The target is a stress-response A/B barrel domain-containing protein from Actinomycetes.

Target sequence: MIVNLLRFRFRDDVTEAGRDAVLAAMRRTAGVESAAFGTVGRDLGDPAEGYTHAYCVGVADIAALERYLHDPVHLAGDDVILPSLARLSAVRFTDDADPETGAKMGELVRAKLEKYPDWERQLKAIPA

Starting nanobody (VHH), numbered sequentially along the chain: QVQLVESGGGLVQVGGSLRLSCVVSGSISNFNDIGWYRQAPGKRREMVADIFFLNFTGYAGSVKGRFTISRDNAKKTSYLQMNNVKPEDTGVYYCRLKDDDDYWGQGTQVTVSS

Structure prediction before any mutation:
């Protein structure tokens, strides 16, 4: 199992309808075939950390991660999601015993960045 | 003006270890995409390791399991821990920061001797 946990905050200029559209897109992405589980909702952590929401998805293995990263639903969702974010952080973990799992994940993400330059640009535009 | 200064290069025996550092100074928009490249004599500069977008890491196949990239965001410093070095690791090691522009250091020489 490989888990990706995102914490995020919307840009101030995103409307209520815009936020609802982003959350709906995230729910669709969390429900793709390759996702073993996923959810999106309110961040219950310290508001002083600057996040309001969290997204979590789990995929079974590296093969499922590859299908997840390239799923058309996920790609289309990111076009709605990424421009609306003012802050984004990620925590990743795995229970896979293969010590190469992190490196293999990095290779898949690098391949996605190379294949989809707009995706890379949108992600890098999110403030740190 | 943005400057990248590498340090920690030198002579190391086969099977030994070496730690490279890259200190970034100046006004940068982010420190998200920092990496190490190397150039052996007569070869093209190649990626060795990087940290990119949301703390993903990447490694060249030839260094996987032996090298580790890390960073200290507060110090604007990247590290390359080189373990179990081999003769083919010999070359000039460059730090790269991809911000709005590409910034490169001047490089540090690593020489692996038997």
């Amino acid at each position: 199992m490989i888990v990706n946990l995102l914490r995020f905050r919307f840009r101030d200029d995103v409307t209520e309808a815009g936020r609802d559209a982003v959350l709906a897109a995230m729910r669709r992405t969390a429900g793709v075939e390759s996702a073993a589980f996923g959810t999106v909702g309110r961040d219950l952590g310290d508001p002083a950390e600057g996040y309001t929401h969290a997204y979590c998805v789990g995929v079974a293995d590296i093969a499922a991660l590859e299908r997840y990263l390239h799923d058309p639903v996920h790609l289309a969702g990111d076009d709605v999601i990424l421009p609306s974010l003012a802050r984004l952080s990620a925590v990743r973990f795995t229970d896979d015993a293969d010590p190469e799992t992190g490196a293999k994940m990095g290779e898949l993400v690098r391949a996605k960045l190379e294949k989809y330059p707009d995706w890379e640009r949108q992600l890098k535009a999110i403030p740190a | 003006q943005v400057q990248l200064v590498e340090s920690g290069g030198g002579l190391v025996q086969v099977g030994g270890s070496l730690r490279l550092s890259c200190v970034v100074s100046g006004s940068i928009s982010n420190f998200n995409d920092i990496g190490w490249y190397r150039q052996a004599p007569g070869k093209r500069r190649e990626m060795v390791a990087d940290i990119f977008f949301l703390n993903f890491t990447g490694y060249a196949g030839s260094v996987k399991g032996r090298f580790t990239i890390s960073r200290d965001n507060a110090k604007k410093t990247s590290y390359l821990q080189m373990n179990n070095v081999k003769p083919e690791d010999t070359g000039v090691y460059y730090c790269r920061l991809k911000d709005d522009d590409d910034y490169w250091g001047q490089g540090t020489q690593v020489t692996v001797s038997s």

All structures and changes in binding described here are computational predictions, with no laboratory measurement behind them.

## Variant 1: Y59L

The first substitution replaces Y59, in the nanobody's CDR2, with a smaller, nonaromatic leucine. The starting design has no reliable placement on the target, so the tyrosine has no known partners. Predicted binding is essentially unchanged. The variant's placement is just as uncertain, and the starting design remains the current lead.

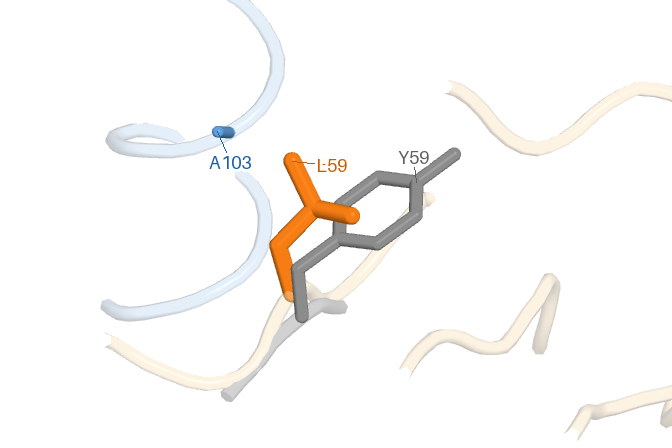
Y59L near target A103, with the old side chain in gray, the new one in orange and target residues in blue. Dashes in these pictures mark polar contacts in a single prediction; some don't hold up in repeat predictions, and the text doesn't count them.

## Variant 2: F52I

F52, another CDR2 residue whose partners cannot yet be assigned, trades its flat ring for a branched isoleucine. Computed binding goes down, and the substitution is dropped. The ring may matter, but without a dependable model of either complex, no contact can explain the result.

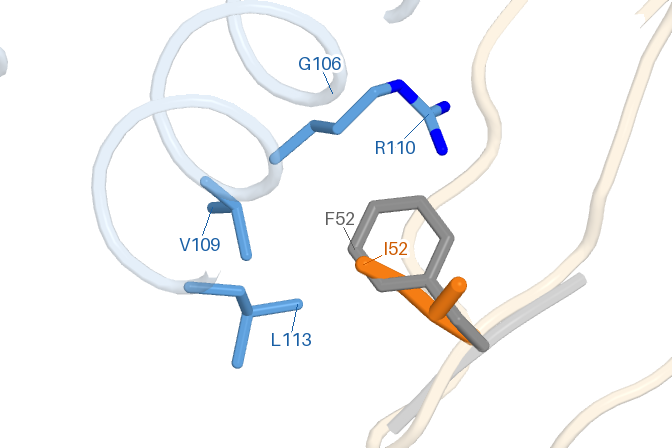
F52I with target G106, V109, R110 and L113.

## Variant 3: D50M, Y59A and K98M

Methionines replace the charged D50 in CDR2 and K98 in CDR3, while Y59 shrinks to alanine. None of the three has established contacts. This variant ranks worse than the starting design and is set aside. Its binding mode is also unresolved, and the effects of the three substitutions cannot be separated.

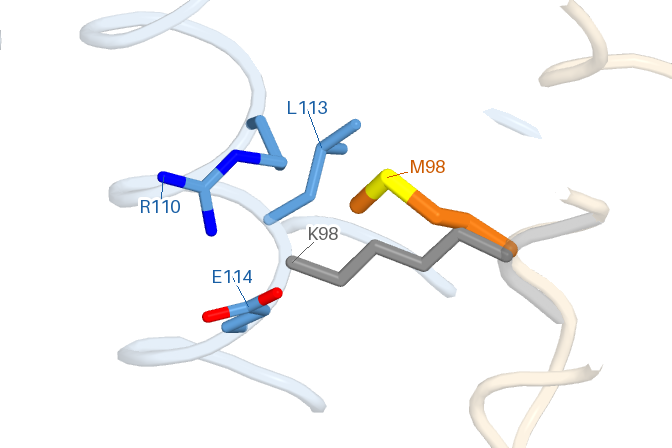
K98M with target R110, L113 and E114, the old binder laid onto the new pose.

## Variant 4: D50K, F52P and F56W

Still without a defined interface, CDR2 receives a charge reversal at 50, a backbone-constraining proline at 52 and a larger ring at 56. The combination comes out behind in the prediction. No trustworthy arrangement emerges to show why, and the starting design stays the current lead.

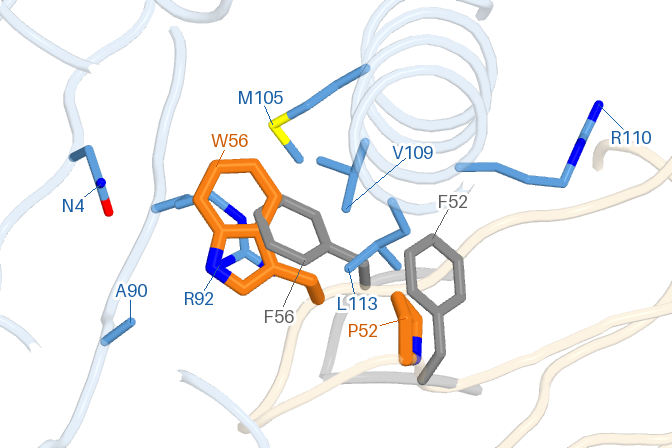
F56W and F52P with target N4, A90, R92, M105, V109, R110 and L113.

## Variant 5: F53Y

This substitution adds a hydroxyl to F53, a CDR2 residue with no assignable contacts so far. Predicted binding is improved, and for the first time the nanobody takes up a well-defined position. Y53 lies against target L113, E120, L123 and K124, in a helical region that mixes hydrophobic and charged side chains. Tyrosine plausibly suits this mixture because its ring covers nonpolar surface while its tip can hydrogen-bond. The variant becomes the current lead.

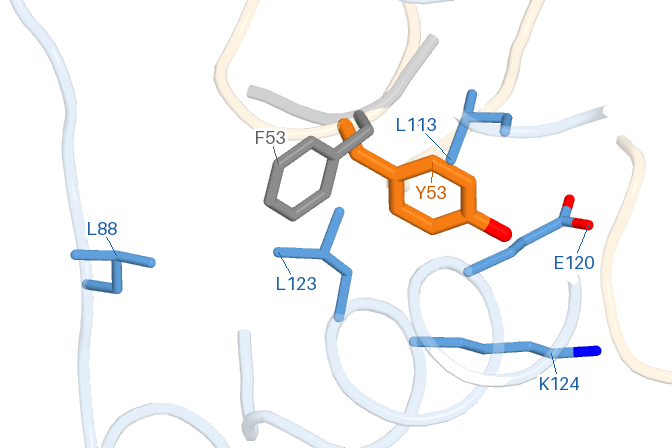
F53Y with target L88, L113, E120, L123 and K124.

## Variant 6: F52Y

The same hydroxyl is now added next door, where F52 rests along a target helix at G106, V109, R110 and L113. The change is predicted to destabilize the complex, and the nanobody's placement becomes uncertain again. Together with the isoleucine result, this suggests that the site favors a flat ring with no polar tip. F52 stays.

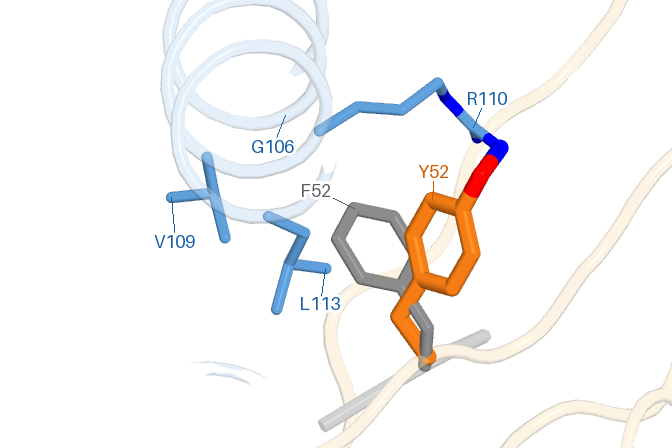
F52Y with target G106, V109, R110 and L113.

## Variant 7: D50Y, L54K and D99W

In the current lead, D50 forms a salt bridge with target R110. L54, in CDR2, contacts target L88 and makes a backbone hydrogen bond to R92, while D99 in CDR3 only grazes K124. With tyrosine, lysine and tryptophan in their respective places, computed binding goes down sharply and no reliable pose remains. Removing the salt bridge could be costly, as could putting a positive charge beside L88 and R92, but neither is tested alone. All three substitutions are discarded.

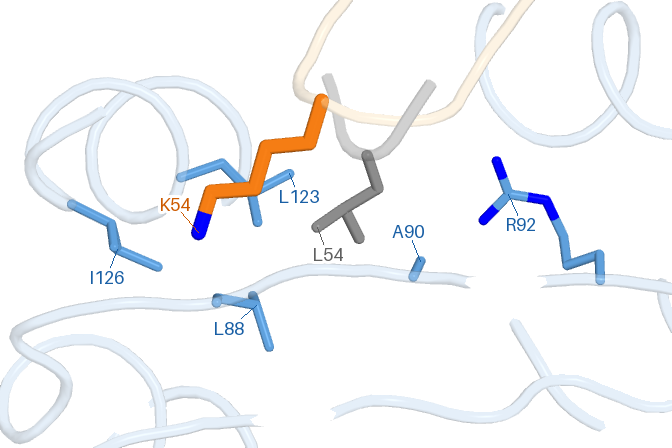
L54K with target L88, A90, R92, L123 and I126, the variant laid onto the earlier design's pose.

## Variant 8: L54F

Here L54, which sits against L88 on a target strand, alone changes to phenylalanine. The variant ranks better and takes over as the current lead. F54 keeps the backbone hydrogen bond to R92 and now touches A90 on the strand and L123 on a helix. Nearby, the nanobody's F56 gains contact with target G106, although N55 loses its backbone hydrogen bond to R92. The larger ring probably fills the hydrophobic space between strand and helix more fully.

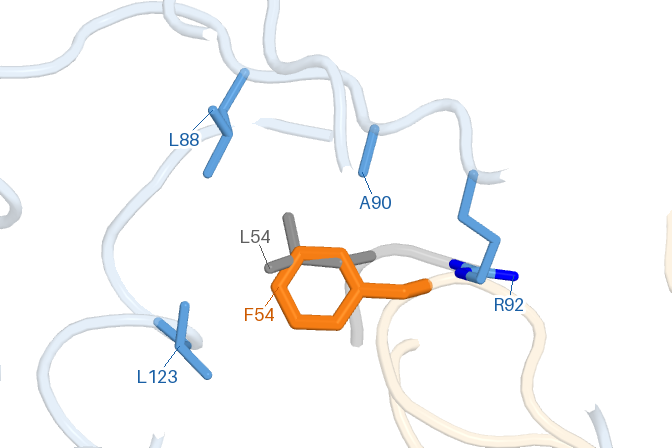
L54F with target L88, A90, R92 and L123.

## Variant 9: Y53H

Histidine replaces Y53, which at this stage contacts target L113, E120, L123 and K124 and hydrogen-bonds to E120. Predicted binding is greatly reduced. H53 still meets L113 and K124 but no longer reaches E120 or L123, and the nanobody's K98 ends up close to the like-charged target K124. The smaller, more polar ring seems unable to span the site, so Y53 is retained.

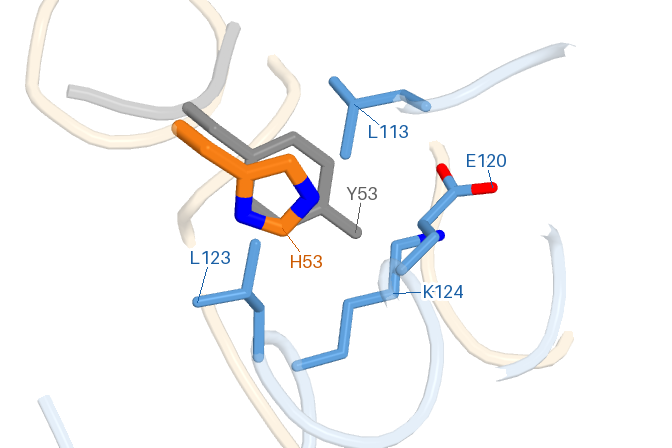
Y53H with target L113, E120, L123 and K124.

## Variant 10: S29T, N30D and N32D

These substitutions add a methyl group and two negative charges to CDR1. Beforehand, S29 has no consistent partner, N30 lies against target K124, and N32 brushes the same lysine. The variant comes out behind in the prediction and is not kept.

Neither aspartate forms a salt bridge with K124: D30 only skims it, and D32, like T29, makes no lasting contact. Y53 also loses its packing and hydrogen bond with E120. These losses may contribute, and they show that placing an acid near a lysine does not ensure that the two pair.

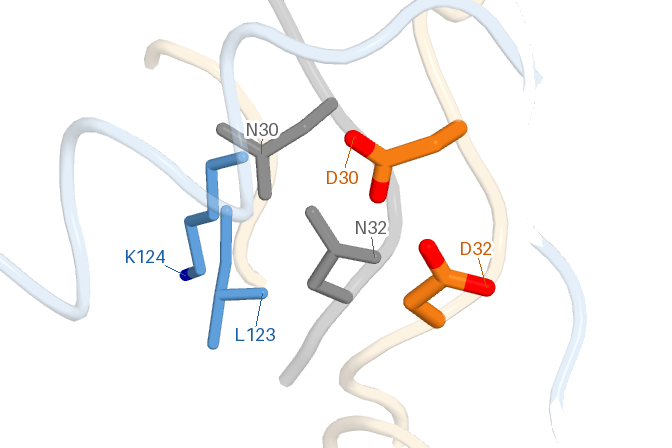
N30D and N32D with target L123 and K124.

## Variant 11: F54Y

F54, lodged against target A90 and L123, gains a hydroxyl. Computed binding goes down. Y54 preserves the backbone hydrogen bond to R92 but contacts L88 instead, the nanobody shifts, and F56 loses its hold on target M105 and G106. A likely explanation is that the hydroxyl fits poorly in this nonpolar space and displaces the loop. The current lead keeps F54.

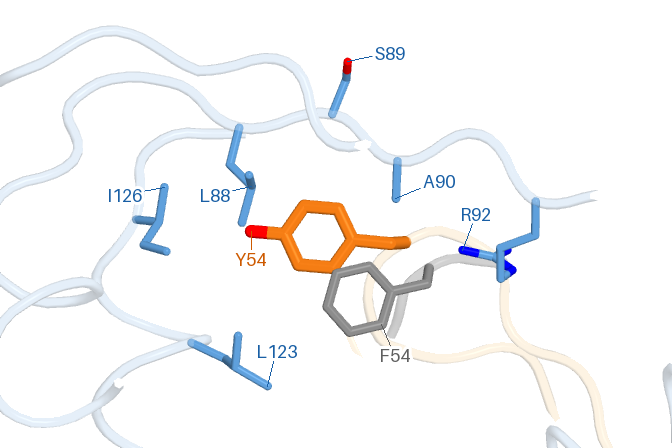
F54Y with target L88, S89, A90, R92, L123 and I126.

## Variant 12: K98R

K98 in CDR3 makes only glancing contact with target E120, and arginine preserves its charge. Predicted binding is about the same. R98 forms a salt bridge with E120 but also approaches the positive R110, so attraction and repulsion may cancel. The substitution is not adopted here.

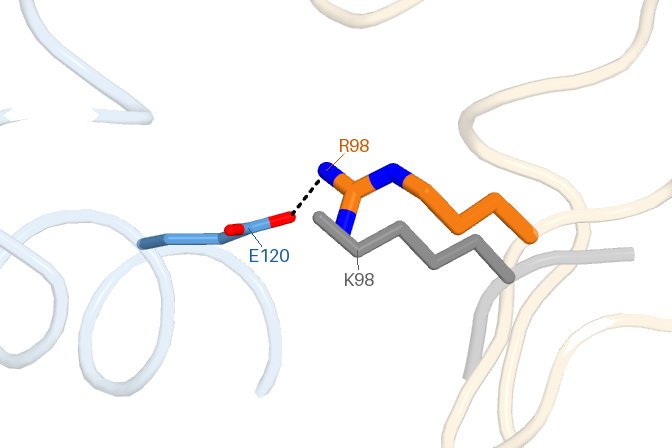
K98R with target E120.

## Variant 13: F56Q

F56 covers target R92 on the strand and M105, G106 and V109 on the helix. Replacing it with polar glutamine is predicted to destabilize the complex. Q56 keeps the helix contacts and hydrogen-bonds to the backbone of G106, but lets go of R92. F54 now leans on that arginine while losing its backbone hydrogen bond to it. The new polar contact apparently cannot make up for the ring, and F56 stays.

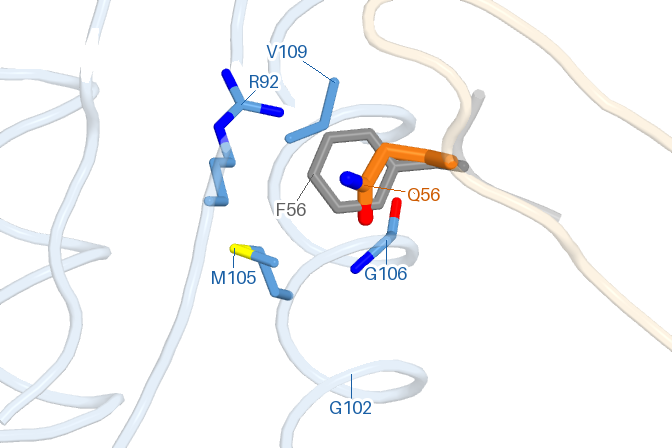
F56Q with target R92, G102, M105, G106 and V109.

## Variant 14: F56W

The same phenylalanine, spanning target R92 and the helix, is enlarged to tryptophan. This variant ranks worse, leaving the current lead in place. W56 touches the same target residues as F56, so the contacts do not explain the difference. The bulkier ring may simply fit less comfortably.

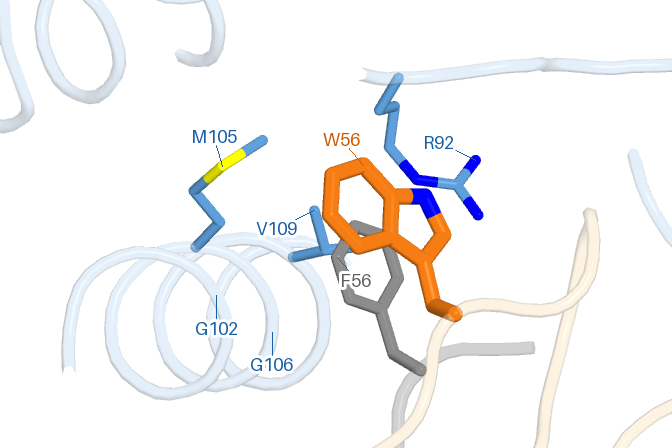
F56W with target R92, G102, M105, G106 and V109.

## Variant 15: S29N, D99S and D100L

S29 in CDR1 has no regular partner, and the CDR3 aspartates D99 and D100 make only marginal contact with target K124. Exchanging them for asparagine, serine and leucine is predicted to stabilize the complex, and all three enter the current lead.

N29 hydrogen-bonds to the backbone of target K124 and makes a main-chain hydrogen bond with A128. L100 settles against K124 and A125, while S99 stays peripheral. N30 also engages the K124 backbone and A128, and F54 reaches W119. The gain comes despite losing a salt bridge from the nanobody's D33 to R110 and the contacts of Y53 with E120, including the hydrogen bond. A broader grip on the target's C-terminal end probably compensates, though no single substitution can be credited.

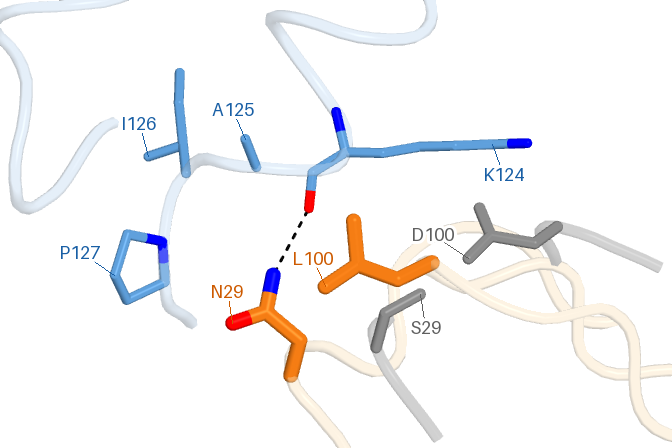
S29N and D100L with target K124, A125, I126 and P127.

## Variant 16: N30P, N32D and K98R

Proline replaces N30, which hydrogen-bonds to the target K124 backbone and touches A128. Alongside it, the unengaged N32 becomes aspartate, and K98, lightly touching E120 and K124, becomes arginine. Computed binding goes up, making this the current lead.

P30 and D32 have only faint contact, with L88 and K124 respectively, but their neighbor F31 now nestles against target L123 and K124. N29 exchanges its hydrogen bonds to K124 and A128 for packing against A128, and F52 loses contact with L113. R98 forms a salt bridge with E120 and a backbone hydrogen bond to K124, though it sits near that lysine's positive charge. Proline may shape CDR1 so that F31 faces the target. However, K98R was neutral alone and N32D was part of an unfavorable set, so the gain can only be assigned to this combination in this background.

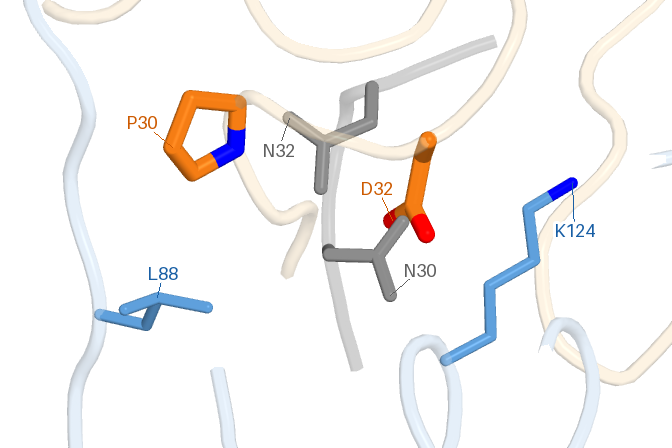
N30P and N32D with target L88 and K124, the old binder laid onto the new pose.

## Variant 17: D32W, F52Q and F56L

Tryptophan replaces D32, at the fringe of target K124. Glutamine replaces F52, which covers G106, V109 and R110, and leucine replaces F56, which covers R92, M105, G106 and V109. The variant comes out far behind in the prediction, with no dependable placement, and is discarded. Stripping both rings from the same helix is a plausible cause, although W32 could also contribute.

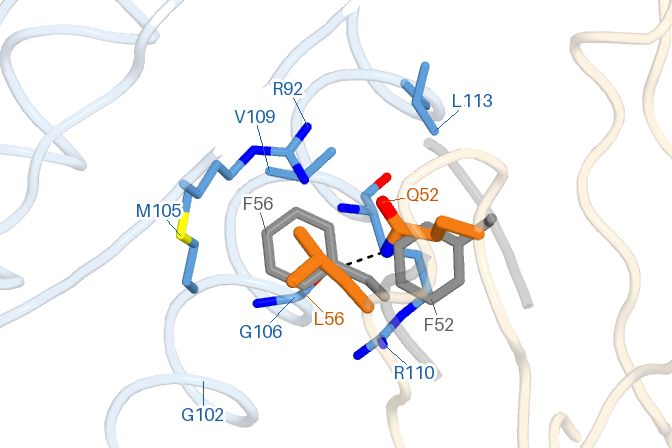
F56L and F52Q with target R92, G102, M105, G106, V109, R110 and L113.

## Variant 18: F56I

Isoleucine keeps position 56 hydrophobic but removes the ring that reaches from the target helix to R92. Predicted binding is reduced, so F56 is retained. I56 touches M105, G106 and V109 but misses R92, while F52 trades contact with G106 for L113. Hydrophobicity alone appears insufficient: judging by glutamine, tryptophan and isoleucine, the site prefers phenylalanine's particular size and flat shape.

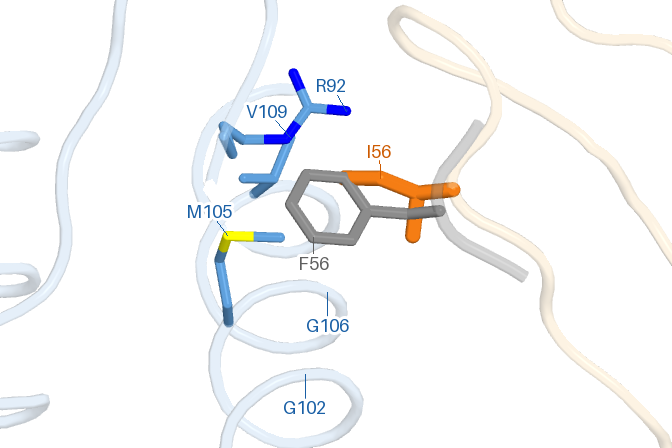
F56I with target R92, G102, M105, G106 and V109.

## What the predictions favor

The best design overall is variant 16, carrying S29N, N30P, N32D, F53Y, L54F, K98R, D99S and D100L. It ranks far better than the starting nanobody, and its interface is modelled with confidence.

Final sequence: QVQLVESGGGLVQVGGSLRLSCVVSGSINPFDDIGWYRQAPGKRREMVADIFYFNFTGYAGSVKGRFTISRDNAKKTSYLQMNNVKPEDTGVYYCRLRSLDDYWGQGTQVTVSS

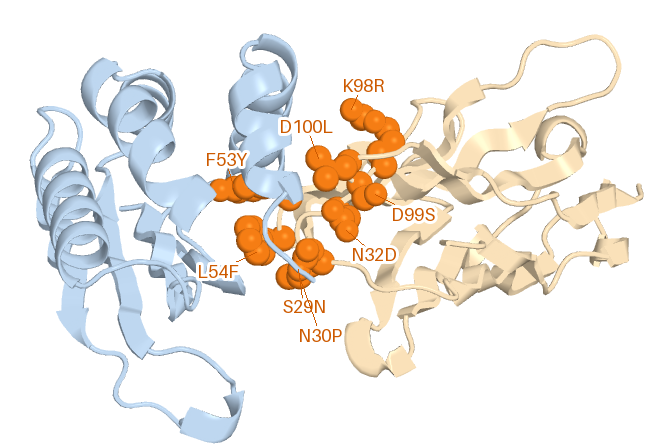
The final complex, with the target in pale blue, the binder in pale orange and side chains that differ from the start as orange spheres.

Against this target, the predictions favor an aromatic CDR2 with closely matched rings. In the final model, F52 and F56 cover the helix bearing M105, G106, V109 and R110, with F56 extending to R92. F54 lies along the L88 to A90 strand and makes a backbone hydrogen bond to R92. Phenylalanine is the best residue tried at all three positions, whereas position 53, against V109, W119 and L123, prefers tyrosine.

Around this core, the favored design holds the target's C-terminal end with hydrophobic F31 against L123, K124 and I126, and L100 against R121, K124 and A125. Polar N29 hydrogen-bonds to the backbone of I126 and P127. Salt bridges join the nanobody's D50 to R110, D33 to K124 and R98 to E120, although D33 and R98 also sit near like charges. Support for these outer positions comes mostly from the model and from combined substitutions, so their individual value is less certain.

The changes to avoid are a hydroxyl at 52 or 54, histidine at 53, isoleucine at 52, and a larger, branched or polar residue at 56. A new hydrogen bond or salt bridge does not by itself improve predicted binding, and the predictions favor keeping the fit of the CDR2 rings while extending contact around them.